# Tuning a nanobody against a STAS-like domain

The target is a STAS-like domain-containing protein from Alphaproteobacteria, and the sequence used here may be one domain of it. The binding site spans helices, strands and adjoining loops, mixing hydrophobic side chains with polar and charged ones.

Target sequence: MVITVLDHVPHCYTPQDGTVILALLRPAFARGQRITLSFSGVSDVPSSFINASLVPFVQAYGADWVKAHLVLTGVTRQVADMVRRCFANAERILEAA

Starting nanobody (VHH, 121 residues): QVQLVESGGGLVQAGGSLRLSCAASGFTVSSNNMWWYRQAPGKEREWVAAISLFWDDTWYADSVKGRFTISRDNAKNTVYLQMNSLKPEDTAVYYCNVLVALNPYSDKDYWGQGTQVTVSA

In silico complex, binder last:
Amino acid sequence: MVITVLDHVPHCYTPQDGTVILALLRPAFARGQRITLSFSGVSDVPSSFINASLVPFVQAYGADWVKAHLVLTGVTRQVADMVRRCFANAERILEAA
Amino acid sequence: QVQLVESGGGLVQAGGSLRLSCAASGFTVSSNNMWWYRQAPGKEREWVAAISLFWDDTWYADSVKGRFTISRDNAKNTVYLQMNSLKPEDTAVYYCNVLVALNPYSDKDYWGQGTQVTVSA
């Protein structure tokens, strides 16, 4: 199943944009399903968007599970780096807790 | 056409080891995410291991972490699952899986036929 980000939000600028994406992913992940999330057409994202859309799943399921069940496509270098940075930060916080 | 063929299953005593192979054709294993799943009788299929291109790393279900290793041989276009310290609860049919992008808006899962692993006490 492919979810294209720009089919559901006009931009990836805000935490509010991120919560729309979170809400789409949540029921599928609760059923243990793998999802392809496409960033086609998105040049860049701020950390606030990634932290609102994806990082809550790292907290809920652990980083390994999310990395195995979230397939990212259509990412620019900036989007890819931001996702990696936000996940690394979330993992570090979980380890310190 | 995409094809996955698992082999290497069998009967093994608890504590033993097996190496499963997944021979791939119709795509290159080096350019795709690859997964192993398993399904025990009367249970839902569950994730075991993954190779991720995006993360450039491998991931494991908690139940197998430290005992199983997913790897690939790009020259042979083959993915492996090395299973050590096997337990009776590892008894299942093991499936190799690839997700292939058909276009920017759709992808398709391909599954092998599965290989039976039986771990006796």
């Amino acid at each position: 199943m492919v979810i294209t980000v720009l089919d559901h939000v006009p931009h990836c600028y805000t935490p509010q944009d991120g919560t729309v994406i979170l809400a789409l992913l949540r029921p599928a992940f609760a059923r243990g399903q793998r999802i392809t999330l496409s960033f086609s057409g998105v040049s860049d994202v701020p950390s606030s968007f990634i932290n609102a859309s994806l990082v809550p799943f790292v907290q809920a399921y652990g980083a390994d599970w999310v990395k195995a069940h979230l397939v990212l496509t259509g990412v620019t270098r900036q989007v890819a780096d931001m996702v990696r940075r936000c996940f690394a930060n979330a993992e570090r916080i979980l380890e310190a807790a | 056409q995409v094809q996955l063929v698992e082999s290497g299953g069998g009967l093994v005593q608890a504590g033993g080891s097996l190496r499963l192979s997944c021979a791939a054709s119709g795509f290159t294993v080096s350019s795709n995410n690859m997964w192993w799943y398993r399904q025990a009788p009367g249970k839902e299929r569950e994730w075991v291991a993954a190779i991720s291109l995006f993360w450039d790393d491998t991931w494991y279900a908690d139940s197998v972490k430290g005992r199983f290793t997913i790897s690939r041989d790009n020259a042979k276009n083959t993915v492996y699952l090395q299973m050590n310290s096997l337990k009776p609860e590892d008894t299942a049919v093991y499936y190799c899986n690839v997700l292939v992008a058909l276009n920017p808006y759709s992808d398709k899962d391909y599954w092998g036929q599965g290989t039976q692993v039986t771990v006796s006490a």

All structures and binding effects described here are computed, not measured. Residues are numbered sequentially along each chain, with no antibody numbering scheme. Each variant carries one mutation in the nanobody and is compared with the template, the best design so far.

## 1. L99F

Problem: L99, in the nanobody's CDR3, packs against V71 on a target strand. Can phenylalanine take over that job?

Solution: Computed binding goes down sharply, and the variant has no reliable docked arrangement. Phenylalanine is still hydrophobic, but its rigid ring may not fit where leucine does.

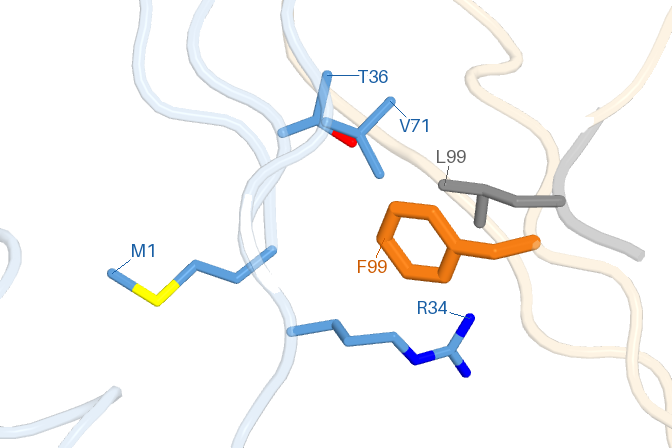
L99F near target M1, R34, T36 and V71, with the old side chain in gray, the new one in orange and target residues in blue. These views use one predicted model apiece and draw its polar contacts as dashes; the text follows the consensus of the predictions, so the two can differ.

## 2. F54H

Problem: F54 in CDR2 nestles among target L72, A80, V83 and R84, and its backbone hydrogen-bonds to R84. What does histidine do here?

Solution: The variant is far less likely to bind, by the model, which finds no convincing placement for it. A smaller, polar ring is probably a poor partner for this largely hydrophobic patch.

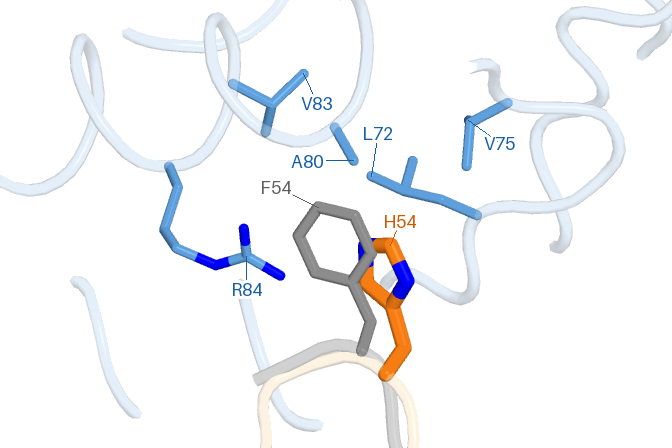
F54H with target L72, V75, A80, V83 and R84.

## 3. L53P

Problem: L53 in CDR2 makes no lasting contact with the target. Does a change to proline matter?

Solution: The mutation is predicted to be deleterious. P53 makes no lasting contact either, but others shift. Nanobody P104 and Y105 engage target T4, while nanobody W47 leaves target W65 and nanobody K65 loses its salt bridge to target D64. Proline restricts the backbone, so it may reshape CDR2 and tilt the binder.

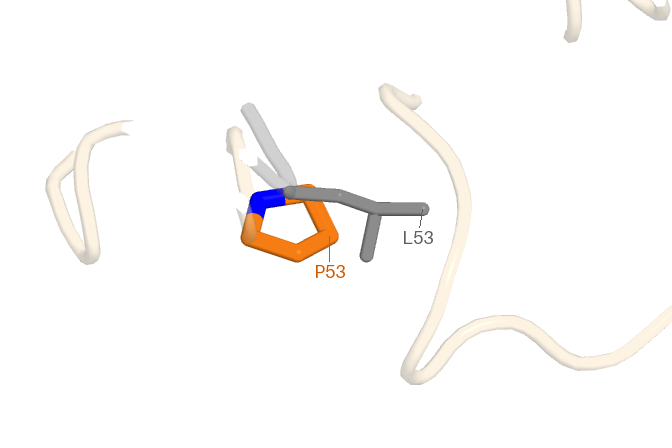
L53P, with no target residue close enough to be drawn.

## 4. F54E

Problem: The F54 ring lies against target L72, A80, V83 and R84. With that arginine nearby, how does glutamate fare?

Solution: F54E is expected to be a much weaker binder. E54 keeps the backbone hydrogen bond to R84, adds one to the L72 backbone and touches target V71. However, it loses the ring's packing and forms no salt bridge with R84. Polar bonds apparently cannot replace the hydrophobic fit.

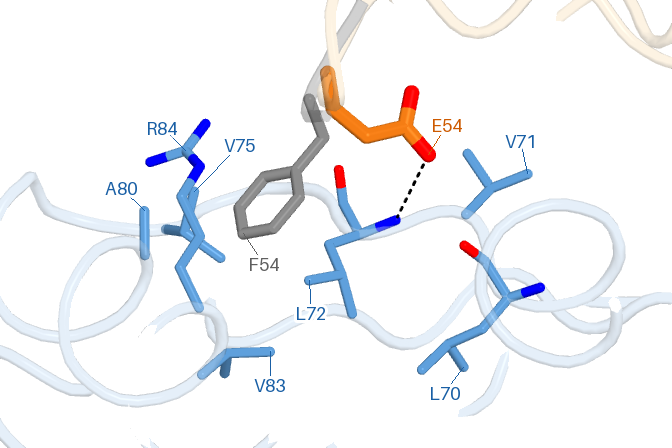
F54E with target residues including V71, L72, V83 and R84.

## 5. W55K

Problem: W55 in CDR2 rests on target K67, V83, R84 and F87. What happens with lysine in its place?

Solution: The mutation is predicted to destabilize the complex severely, leaving the docking uncertain. Lysine lacks tryptophan's broad face and would bring a positive charge close to K67 and R84, both plausible costs.

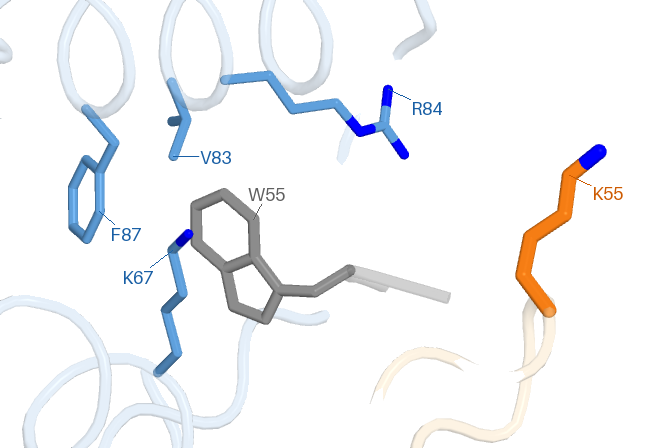
W55K laid onto the template's pose, with target K67, V83, R84 and F87.

## 6. L99P

Problem: Nanobody L99 reaches target V71. Would proline serve at this position?

Solution: Computed binding falls steeply, and no dependable complex emerges. Proline has less reach and no backbone NH, so it may both give up the V71 contact and distort the base of CDR3.

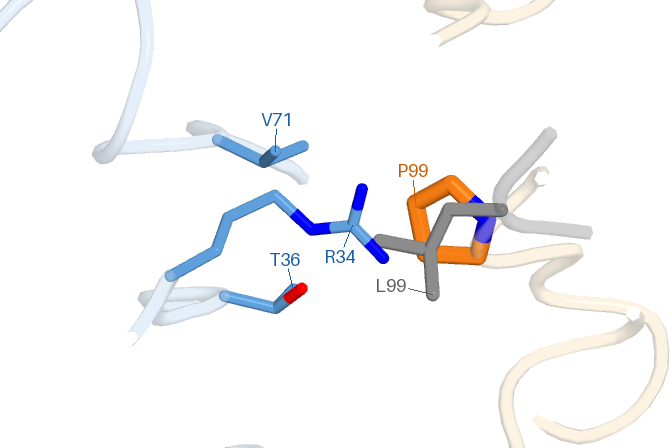
L99P with target R34, T36 and V71.

## 7. A50R

Problem: A50 in CDR2 sits against A68 on a target helix. What is the effect of arginine here?

Solution: By the model, A50R is much less likely to bind, and its position on the target is unresolved. Two alanines in contact imply a close approach, which probably leaves no room for a long, charged side chain.

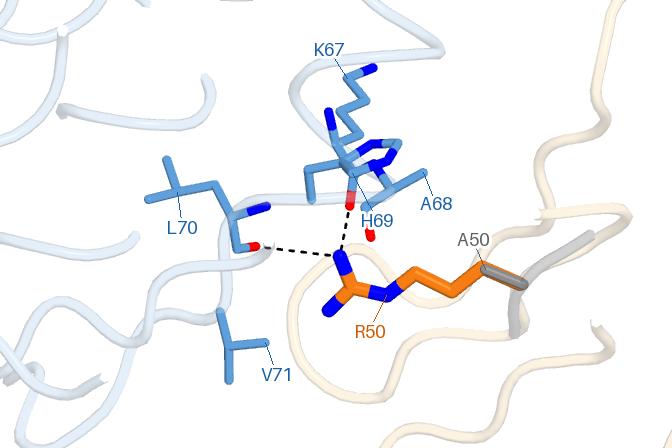
A50R with target K67, A68, H69, L70 and V71.

## 8. W55Y

Problem: Nanobody W55 covers target K67, V83, R84 and F87. Is tyrosine an equivalent aromatic?

Solution: The swap is predicted to be strongly deleterious, with no trustworthy binding geometry. Tyrosine is uncharged, so repulsion cannot be the whole story at this position. The size and shape of tryptophan's double ring seem to matter.

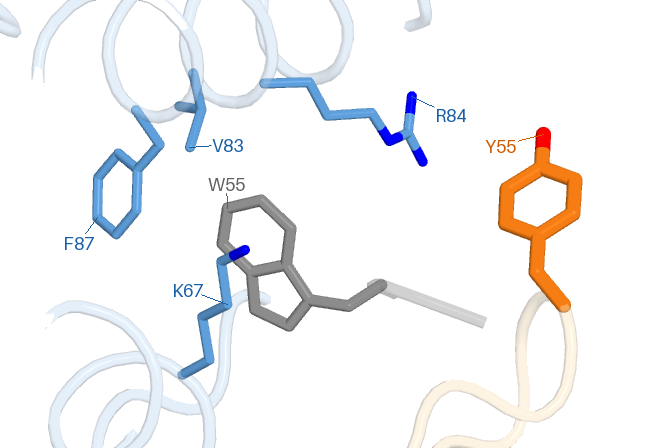
W55Y laid onto the template's pose, with target K67, V83, R84 and F87.

## 9. Y105N

Problem: Y105 in CDR3 only grazes target V2 and T4. How does asparagine compare?

Solution: Y105N is expected to be a stronger binder and becomes the template. N105 packs against T4 and hydrogen-bonds to target T4 and S38, while the backbone of nanobody P104 gains a hydrogen bond to S38. A short amide probably suits these hydroxyl-bearing strand residues and lets the loop settle closer.

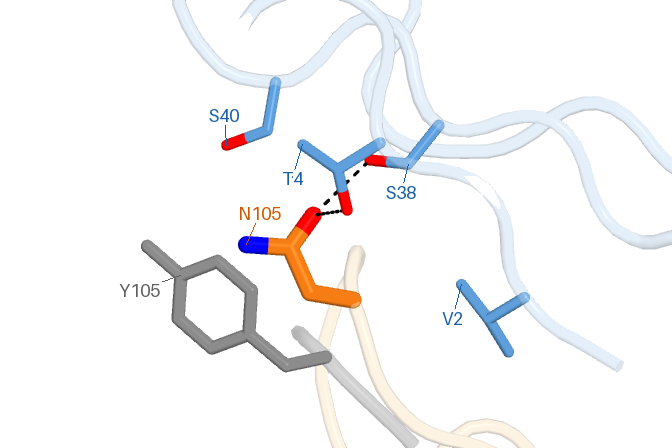
Y105N with target V2, T4, S38 and S40.

## 10. F54L

Problem: Nanobody F54 spans target L72, A80, V83 and R84. Can leucine, also hydrophobic, do the same?

Solution: Computed binding drops heavily. L54 retains L72, A80 and the backbone hydrogen bond to R84, but no longer packs against V83 or R84. Nanobody W59 also loses touch with target A68. Leucine appears too small to cover the patch.

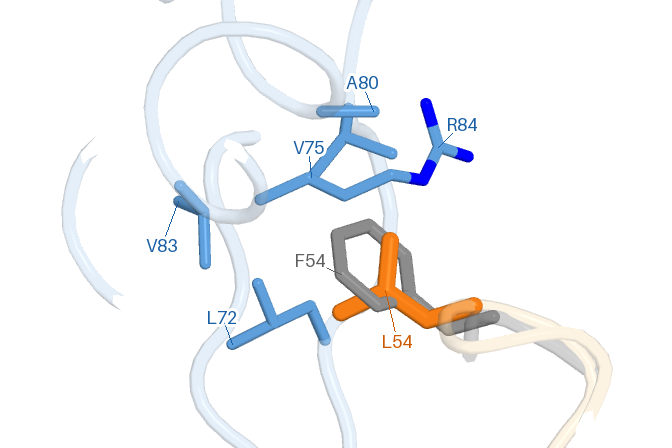
F54L with target L72, V75, A80, V83 and R84.

## 11. W35I

Problem: W35 in CDR1 packs against target R34 and V71 and hydrogen-bonds to the backbone of target A68. What does isoleucine offer?

Solution: W35I is predicted to destabilize the complex greatly, and the model cannot dock it with confidence. Isoleucine has neither the broad ring nor its hydrogen-bond donor, so both roles are probably lost.

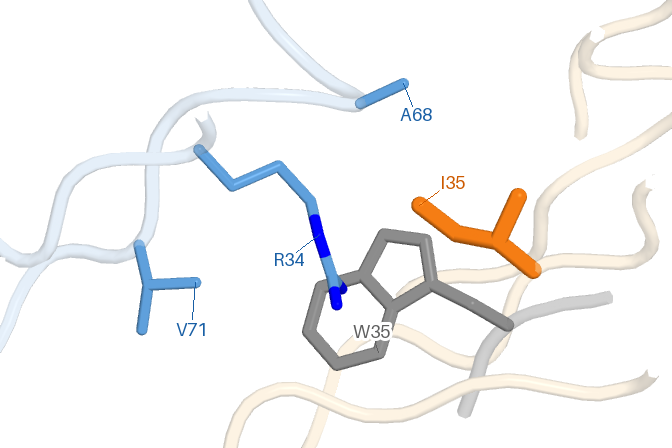
W35I with target R34, A68 and V71.

## 12. L99F

Problem: Nanobody L99 still contacts target V71. How does phenylalanine fare now that the template carries N105?

Solution: The variant is again far less likely to bind, by the model, and has no settled pose. The hydrogen bonds gained further along CDR3 do not seem to offset the ring's likely misfit.

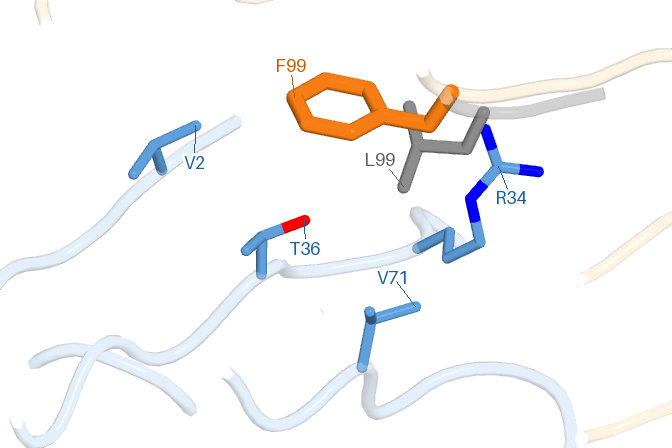
L99F with target V2, R34, T36 and V71.

## 13. F54W

Problem: Nanobody F54 fits among target L72, A80, V83 and R84. What about the larger ring system of tryptophan?

Solution: A much weaker binder is expected, with no credible docking. Leucine seemed too small and tryptophan may be too large, which suggests a space closely matched to phenylalanine.

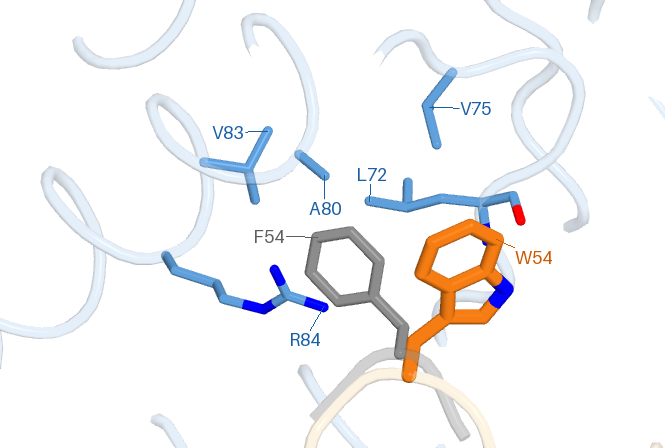
F54W with target L72, V75, A80, V83 and R84.

## 14. S106R

Problem: S106 in CDR3 just brushes target V2. What follows from changing it to arginine?

Solution: The mutation is predicted to be beneficial, and it joins Y105N in the template. R106 also does no more than brush V2, so the contacts do not explain the gain.

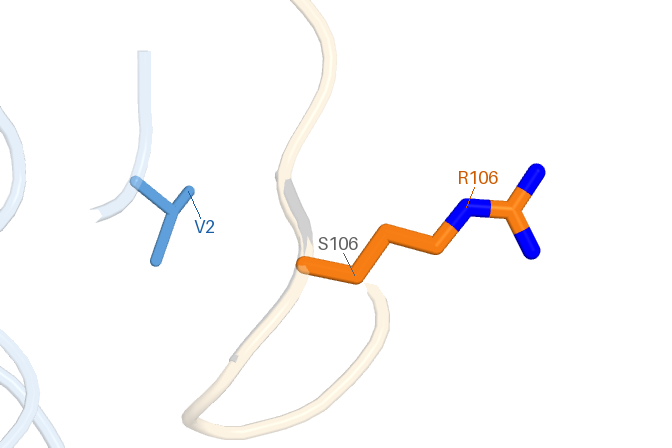
S106R with target V2.

## 15. F54W

Problem: Nanobody F54 keeps its contacts with target L72, A80, V83 and R84. Does tryptophan behave differently with R106 present?

Solution: Computed binding plunges as before, and the pose remains uncertain. A change in CDR3 presumably does nothing to relieve crowding around CDR2.

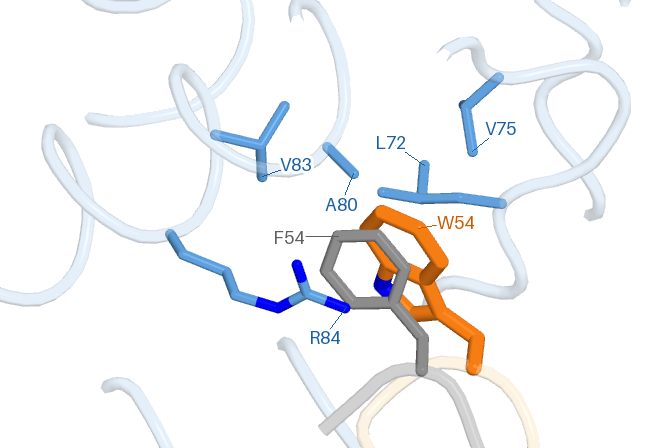
F54W beside target L72, V75, A80, V83 and R84.

## 16. L99F

Problem: Nanobody L99 leans on target V71. What does phenylalanine do alongside both N105 and R106?

Solution: L99F is once more predicted to be highly deleterious, without a reliable complex. The same result on three templates points to a local need for leucine's shape.

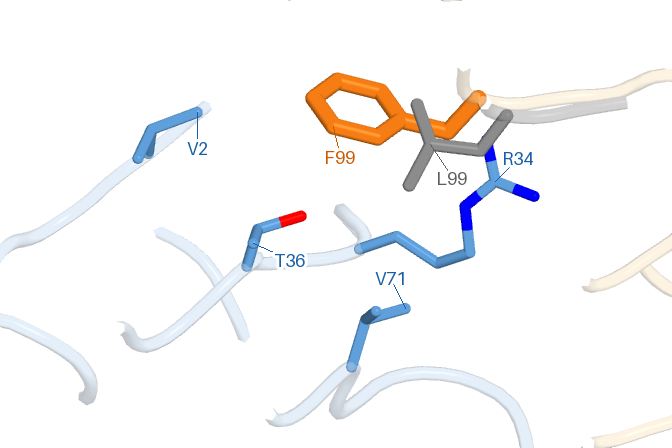
L99F beside target V2, R34, T36 and V71.

## 17. W55Q

Problem: Nanobody W55 packs against target K67, V83, R84 and F87. How does neutral, polar glutamine perform?

Solution: The model makes this variant much less likely to bind and gives it no firm placement. Lysine, tyrosine and glutamine differ in chemistry, but all lack the wide indole surface, which is probably what this spot needs.

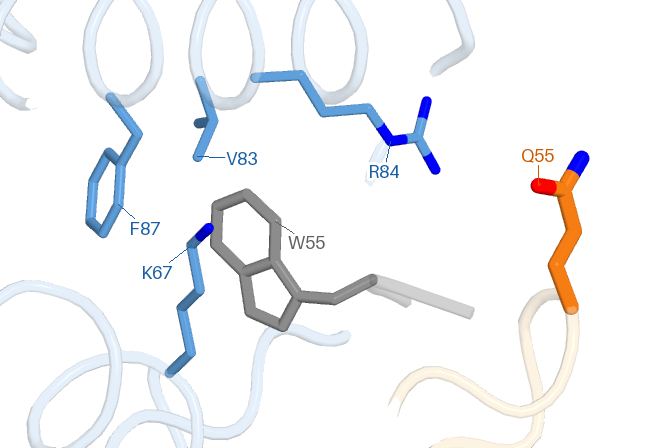
W55Q laid onto the template's pose, with target K67, V83, R84 and F87.

## 18. A101I

Problem: A101 in CDR3 has no consistent contact with the target. What changes with isoleucine?

Solution: A101I is predicted to stabilize the complex and is carried forward. I101 packs against target T73 and nanobody P104 now meets target G74, although nanobody W59 loses its contact with target A68. The larger, branched side chain probably bridges a gap that alanine left open.

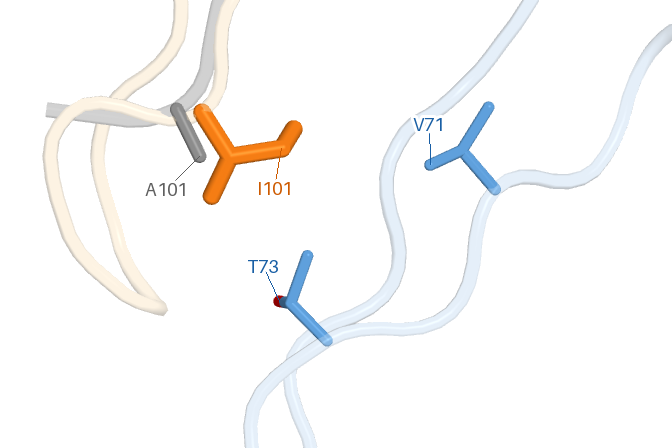
A101I with target V71 and T73.

## 19. R106H

Problem: Nanobody R106 only skims target V2. Does histidine make a difference?

Solution: The mutation is predicted to be neutral, so the template keeps R106. H106 skims V2 in the same way. Since histidine is mostly uncharged at neutral pH, the earlier gain over serine may not depend on a positive charge.

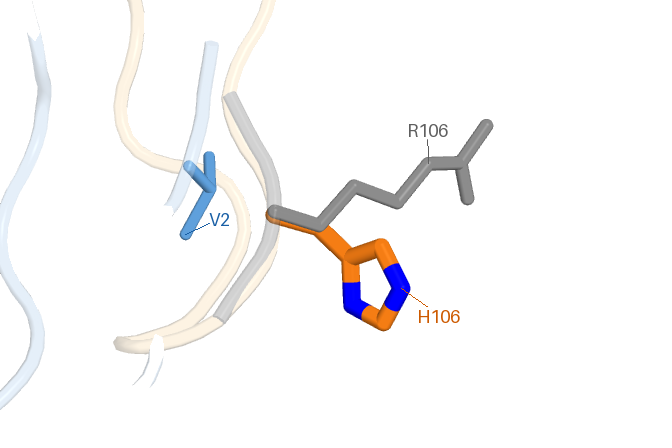
R106H with target V2.

## The resulting design

The best design carries A101I, Y105N and S106R, all in CDR3. It is expected to be a much stronger binder than the starting nanobody, and its interface is modelled with confidence.

Final sequence: QVQLVESGGGLVQAGGSLRLSCAASGFTVSSNNMWWYRQAPGKEREWVAAISLFWDDTWYADSVKGRFTISRDNAKNTVYLQMNSLKPEDTAVYYCNVLVILNPNRDKDYWGQGTQVTVSA

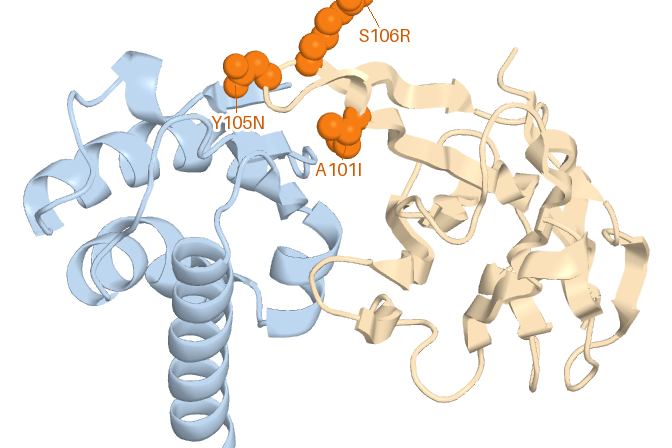
The final complex, with the target in pale blue, the nanobody in pale orange and the side chains that differ from the start as orange spheres.

## What this target wants from a binder

The predictions favor a closely fitted hydrophobic core. On the binder, that means F54 against target L72, A80, V83 and R84, and W55 against target K67, V83, R84 and F87. It also means W35 and L99 on target V71, with W35 hydrogen-bonding to the target's A68 backbone. Every replacement tried at these positions lowers computed binding sharply, even the conservative ones.

Around this core, binder Y37, N97 and D109 make polar contacts with target R34, D107 hydrogen-bonds to target T36, and K65 pairs with target D64. Binder W47 and W59 rest on the helix bearing D64. These positions were not mutated, so their individual importance is untested.

The predicted gains come from CDR3 positions that initially made little contact. The model favors a branched hydrophobic side chain at 101 to reach target T73, and a short amide at 105 to hydrogen-bond with target T4 and S38. At 106, arginine is preferred to serine for no visible reason, and histidine does about as well.

The predictions argue against resizing the core side chains or making them polar, placing a large charged residue at binder position 50, and introducing proline at 53 or 99.